The target was a bacterial methylated-DNA--[protein]-cysteine S-methyltransferase, a repair protein that transfers alkyl groups from damaged DNA onto one of its own cysteines. The site was a largely helical surface, and the binder was a nanobody, numbered here sequentially rather than by an antibody scheme.

Target sequence: MRLTASAHGLMRAEFCDEPREADGECIETKLLQQARKELTEYYAGLRTHFEIPLDLRGTEFQLEVWRELQLIPFGTTTTYGEIAKRLMIDNGARAVGVANGMNPVAVVVPCHRVVGQKNQITGYAGGIDRKTWLLKHECSTLV

Starting nanobody: EVQLVESGGGLVQAGGSLRLSCVASGITVSTSSLAWYRQPPGNERDWVATINPYQIVYADSVKGRFTVSRDNAKNTLYLQMNSLEPEDTATYYCWDHFNRIWGQGTLVTVSS

Here is the predicted structure of the unmutated complex.
Amino acid sequence: MRLTASAHGLMRAEFCDEPREADGECIETKLLQQARKELTEYYAGLRTHFEIPLDLRGTEFQLEVWRELQLIPFGTTTTYGEIAKRLMIDNGARAVGVANGMNPVAVVVPCHRVVGQKNQITGYAGGIDRKTWLLKHECSTLV
Amino acid sequence: EVQLVESGGGLVQAGGSLRLSCVASGITVSTSSLAWYRQPPGNERDWVATINPYQIVYADSVKGRFTVSRDNAKNTLYLQMNSLEPEDTATYYCWDHFNRIWGQGTLVTVSS
Repeated sequence: MRLTASAHGLMRAEFCDEPREADGECIETKLLQQARKELTEYYAGLRTHFEIPLDLRGTEFQLEVWRELQLIPFGTTTTYGEIAKRLMIDNGARAVGVANGMNPVAVVVPCHRVVGQKNQITGYAGGIDRKTWLLKHECSTLV
Repeated sequence: EVQLVESGGGLVQAGGSLRLSCVASGITVSTSSLAWYRQPPGNERDWVATINPYQIVYADSVKGRFTVSRDNAKNTLYLQMNSLEPEDTATYYCWDHFNRIWGQGTLVTVSS
């Protein structure tokens, strides 16, 4: 994963399908070190909650959706429609889905935990196979 | 039935190298979440490394010395251990995260 941080928090966590070399010297902040450690522990099945501070930037609606995502417990799922209902948006499931797909901080902001009705996996910025894997990983960690 | 069988353990001098194998059956290594753990004598099992289709992650204590790999055709997971130290002495286990199955382990002894 490629990580980007400000002085205040983690701004981006992106899946990398193509490797990129770092330009010049690689300078790793304490915030990036914490993010890498927590993601390592998550993938090892040793962490279920992230403590890394976030610096999320987007529209007011995007920020509301991303805050709702952070409330979804590890190893559980919710639906696009349920989030829209919690935000009091009539027929808002599609708009929630768009904002969910625009999540800048994959895994840490758990957009992969949002599914369609009857647990249908209909999309994910990192690919449907990866979303399926992440959900299985979280379920397996809790058992 | 999922089974994991470790091999390749033994006695090695400090500074030496050893390669462990974990042969899997009942799962496909290339799509699984697999890990190496180790249990030093008289201690709890410690996480060493995890491999899945998307990434490989290591504990800080082994990073740069140990390498995890897999051979999909042989359905086998490997642990290449370099620059071994007496503190690496342990029984090494293969772990299937999805099915929560342990192998029987293989003993590694590093002498000074």

The site joined two helical stretches of the target, one carrying T40, Y43 and A44 and the other W133, K136, H137 and S140, with T141 in the loop beyond. At the start, the nanobody's CDR2 lay across T40, Y43, A44 and W133, while CDR3 ran from W133 toward the target's C-terminus. All structures and outcomes were inferred from a model's prediction of the interface, and none was measured. Each candidate was compared with the parent sequence, the best design up to that point.

The first candidate combined T31D in CDR1 with H97K in CDR3 and was predicted to be advantageous. Binder position 31 only grazed the target's W133 with either residue. H97 had hydrogen-bonded to the backbone of the target's H137 and T141 and to the T141 side chain, whereas the more flexible K97 bonded to both side chains. In CDR2, Y54 traded target R130 for F15 and Q55 gained a hydrogen bond to the T40 backbone, while framework W47 and CDR2 V57 lost contacts. Neither edit could be credited alone, and both entered the parent sequence.

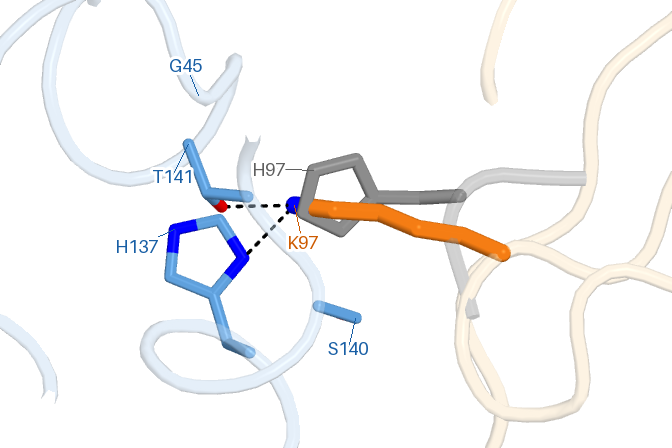
H97K beside target G45, H137, S140 and T141, with the old side chain gray, the new one orange and target residues blue. Throughout, dashed lines are the polar contacts of just the one model drawn; the text counts only contacts that most of the models share.

Y54L in CDR2, paired with F98N in CDR3, was computed to be strongly unfavorable, and the nanobody could no longer be placed reliably. Y54 had rested against the target's F15, Y43 and W133, and F98 against W133, K136 and H137. Removing both rings probably left this aromatic surface poorly covered.

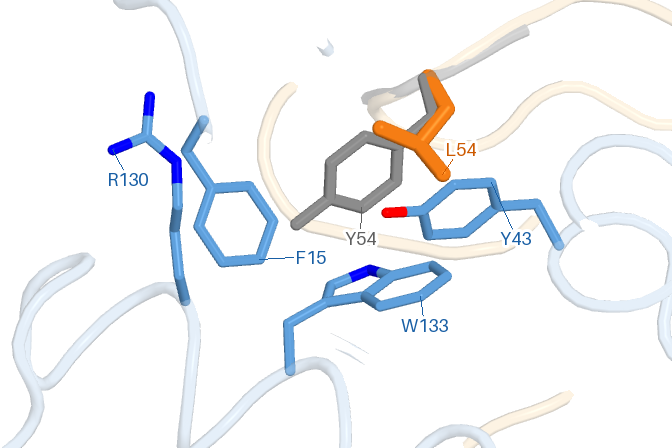
Y54L, laid onto the parent's pose, with target F15, Y43, R130 and W133.

Y54F alone was predicted to be tolerated, ranking about level with the parent sequence, which kept its tyrosine. The phenylalanine held the same aromatic neighbors and also met the target's R130, so the hydroxyl appeared dispensable.

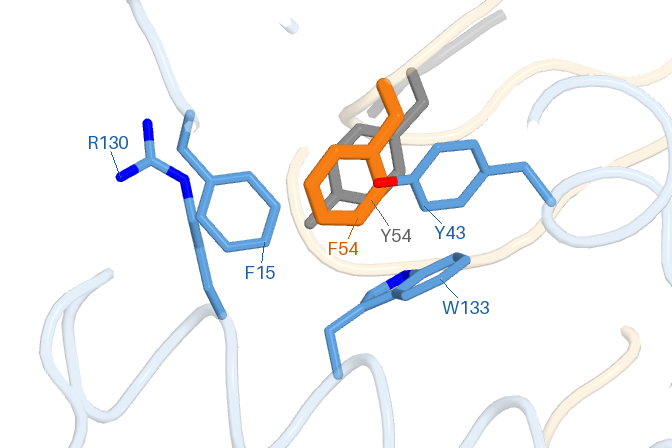
Y54F with target F15, Y43, R130 and W133.

With S33G in CDR1, the nanobody was expected to be a much weaker binder, and its position became uncertain. The serine had only brushed the target's W133, so the contacts did not explain so large a loss. Glycine may have loosened the loop.

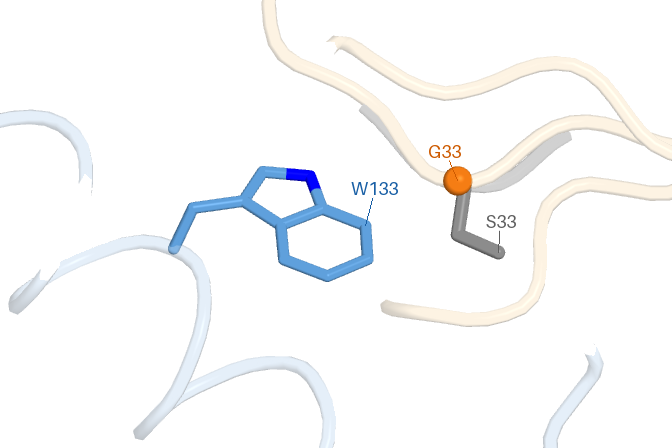
S33G beside target W133.

S33R together with K97Y was predicted to be severely damaging, leaving no dependable model of the complex. The pair put a long, charged side chain near the target's W133 and removed the lysine amine that had bonded to H137 and T141. Either could have been responsible.

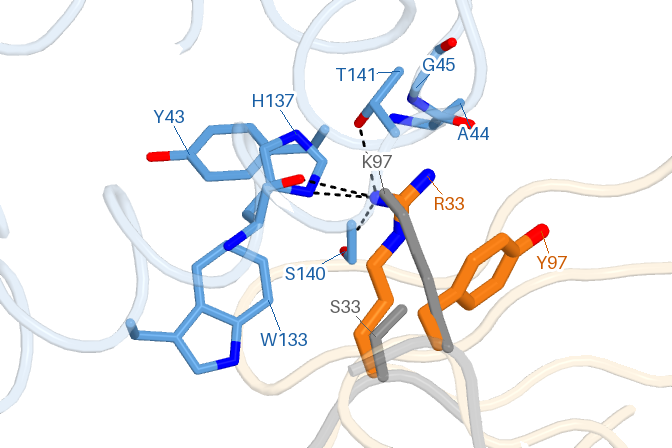
S33R and K97Y with target Y43, A44, G45, W133, H137, S140 and T141.

The next candidate carried P53Q in CDR2 and R100H in CDR3, and it was computed to be highly unfavorable, with no settled binding mode. P53 had sat against the target's W133, while R100 had only skimmed C139, S140 and L142. Losing the proline's nonpolar ring was a plausible cause, though the edits were not separated.

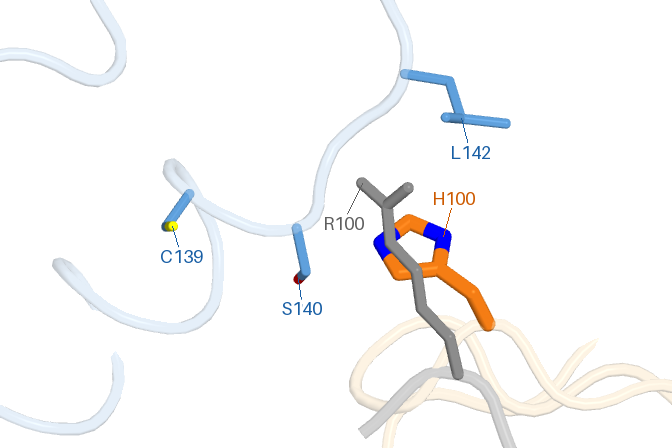
R100H near target C139, S140 and L142.

Two CDR2 edits, P53Y and Q55K, gave what was expected to be a far weaker binder, whose placement could not be trusted. Besides replacing the proline next to the target's W133, they removed a glutamine that had lain against T40 and Y43 and donated a hydrogen bond to the T40 backbone.

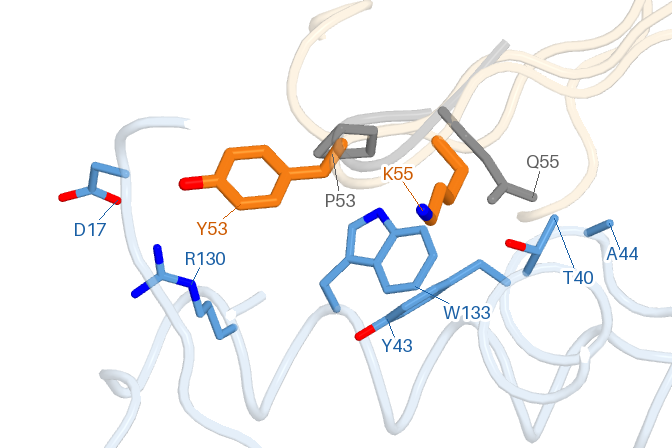
Q55K and P53Y with target D17, T40, Y43, A44, R130 and W133.

K97G was predicted to be very damaging by itself, and no clear interface formed. Glycine could supply neither the lysine's hydrogen bonds to the target's H137 and T141 nor its contact with S140, which suggested that this side chain anchored CDR3.

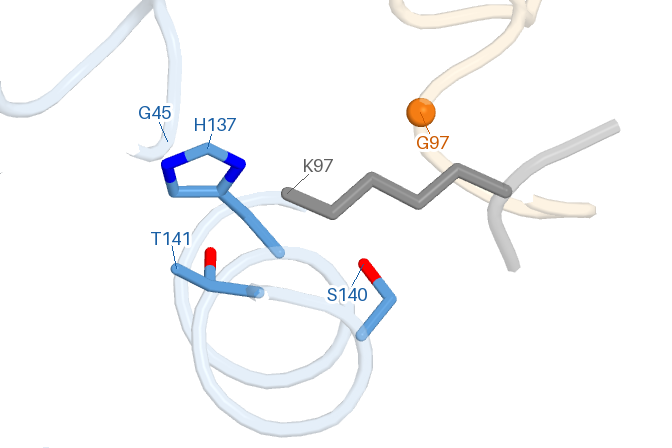
K97G with target G45, H137, S140 and T141.

Combining Y54H with K97L was computed to be strongly unfavorable and left the docking unresolved. Histidine offered the target's F15, Y43 and W133 a smaller, more polar ring, and leucine had no polar tip for H137 and T141. This fitted a need for hydrogen bonding at position 97, without isolating it.

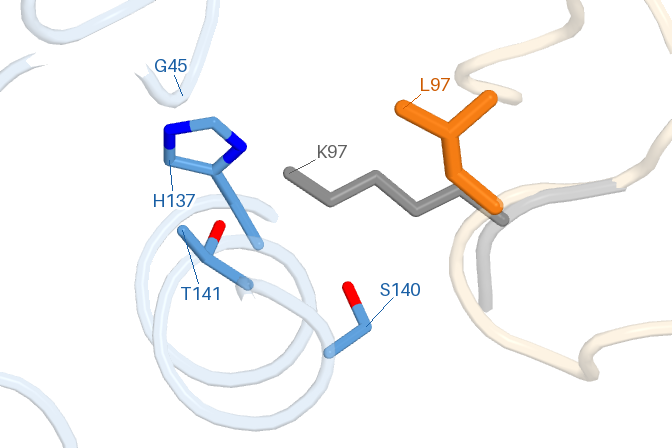
K97L, laid onto the parent's pose, with target G45, H137, S140 and T141.

P53L on its own was expected to make a weaker binder. Leucine still contacted the target's W133, as proline had, so the contacts offered no explanation. Proline's restraint on the CDR2 backbone may have helped in this parent.

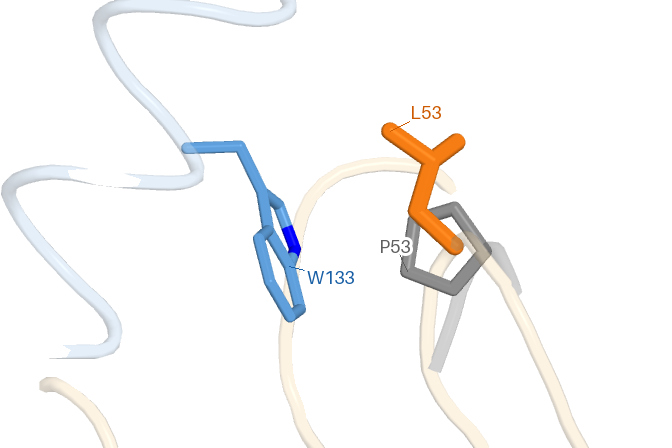
P53L against target W133.

S33F was predicted to be highly advantageous. Where serine had hardly reached the target's W133, phenylalanine nestled against A44, W133 and H137, apparently filling an empty space between the two helical stretches with a nonpolar ring. The binder's K97 also gained hydrogen bonds to the target's S140 and the H137 backbone. This candidate became the parent sequence.

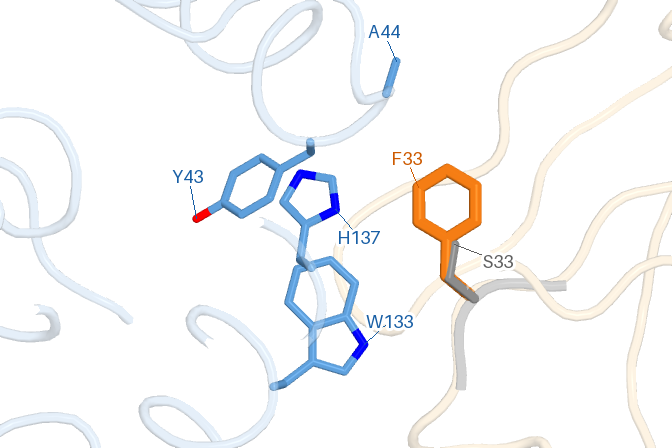
S33F with target Y43, A44, W133 and H137.

For F98E, the computed effect was strongly unfavorable, and the model lost any definite arrangement of the two proteins. F98 had covered the target's W133, K136 and H137. Although glutamate might in principle pair with K136, this spot seemed to need a broad nonpolar face more than a complementary charge.

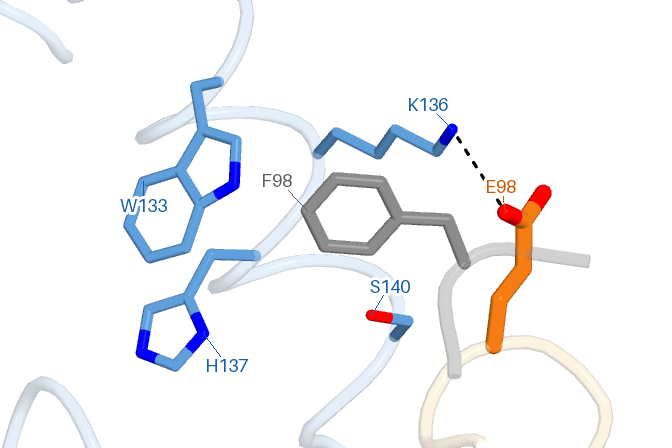
F98E with target W133, K136, H137 and S140.

F33Y with Y54L was expected to give a much weaker binder. Y33 stayed against the target's W133 and H137 and hydrogen-bonded to the backbone of Y43 and A44, but no longer packed against A44. L54 met L39 and Y43, giving up F15 and W133. The binder's N52 gained contact with Y43, while Q55 lost both that residue and its bond to T40. The new hydrogen bonds evidently did not offset the disturbed packing, though the blame could not be divided.

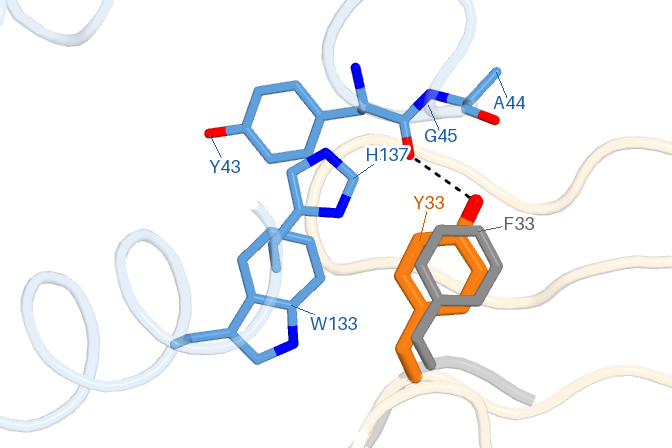
F33Y with target Y43, A44, G45, W133 and H137.

Y54F returned alongside V57L, also in CDR2, and the pair was predicted to be advantageous. F54 kept the tyrosine's contacts with the target's F15, Y43 and W133. L57 just reached T40 and A44, where valine had made no lasting contact. Since Y54F had been neutral earlier, the longer leucine may have supplied the gain, but that comparison predated F33. Both edits joined the parent sequence.

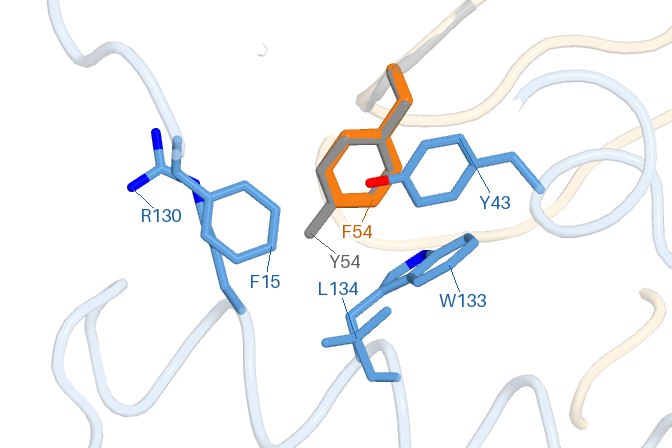
Y54F with target F15, Y43, R130, W133 and L134.

S32A in CDR1 plus P53L was predicted to be tolerated, with no clear gain, so the parent sequence stood. Position 32 hydrogen-bonded to the target's W133 through its backbone, which alanine preserved. L53 touched R130 as well as W133, and F54 added R130 and L134. The earlier cost of P53L was not seen here, perhaps because of S32A or the changed parent.

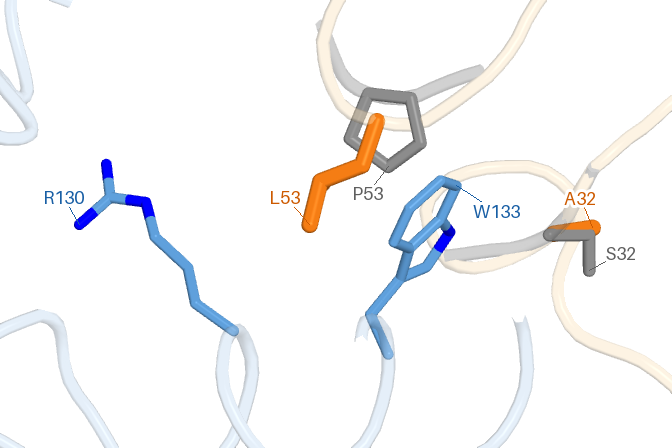
P53L and S32A with target R130 and W133.

F33E with P53R was computed to be very unfavorable. E33 kept contact with the target's W133 and hydrogen-bonded to H137 but lost A44, and the binder's K97 lost its bonds to S140 and the H137 backbone. R53 lay against W133 with its positive charge close to the target's R130. Poorer packing and charge repulsion may both have contributed.

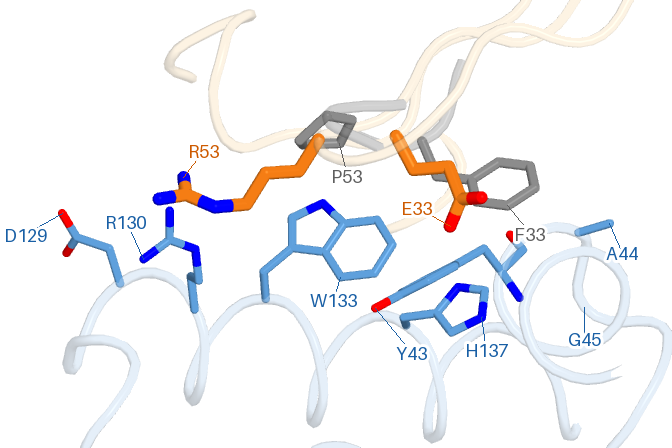
F33E and P53R with target Y43, A44, G45, D129, R130, W133 and H137.

The best design overall was the candidate that added Y54F and V57L to the earlier T31D, H97K and S33F. It was expected to be a much stronger binder than the starting nanobody, and its interface was modelled with confidence.

Final nanobody: EVQLVESGGGLVQAGGSLRLSCVASGITVSDSFLAWYRQPPGNERDWVATINPFQILYADSVKGRFTVSRDNAKNTLYLQMNSLEPEDTATYYCWDKFNRIWGQGTLVTVSS

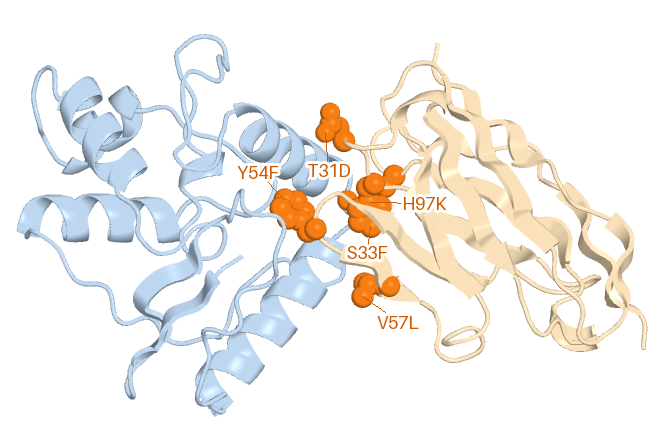
The whole final complex, with the target pale blue, the binder pale orange and side chains that differ from the start as orange spheres.

The predictions favored a binder that surrounded the target's W133 with nonpolar rings. That meant phenylalanine at 33, bridging to A44 and H137, phenylalanine or tyrosine at 54 against F15 and Y43, and phenylalanine at 98 over K136 and H137. Proline was the safest choice at 53, with leucine tolerated in only one setting. Around this core, they favored lysine at 97 for hydrogen bonds to H137, S140 and T141, and retained N52 and Q55, which bonded to the backbone of Y43 and T40 respectively. Leucine at 57 was a possible further help. They disfavored glycine at 33 or 97 and glutamate at 98. On evidence from paired edits only, they also argued against charge or an added hydroxyl at 33, leucine or histidine at 54, leucine or tyrosine at 97, and a positive charge at 53 beside the target's R130.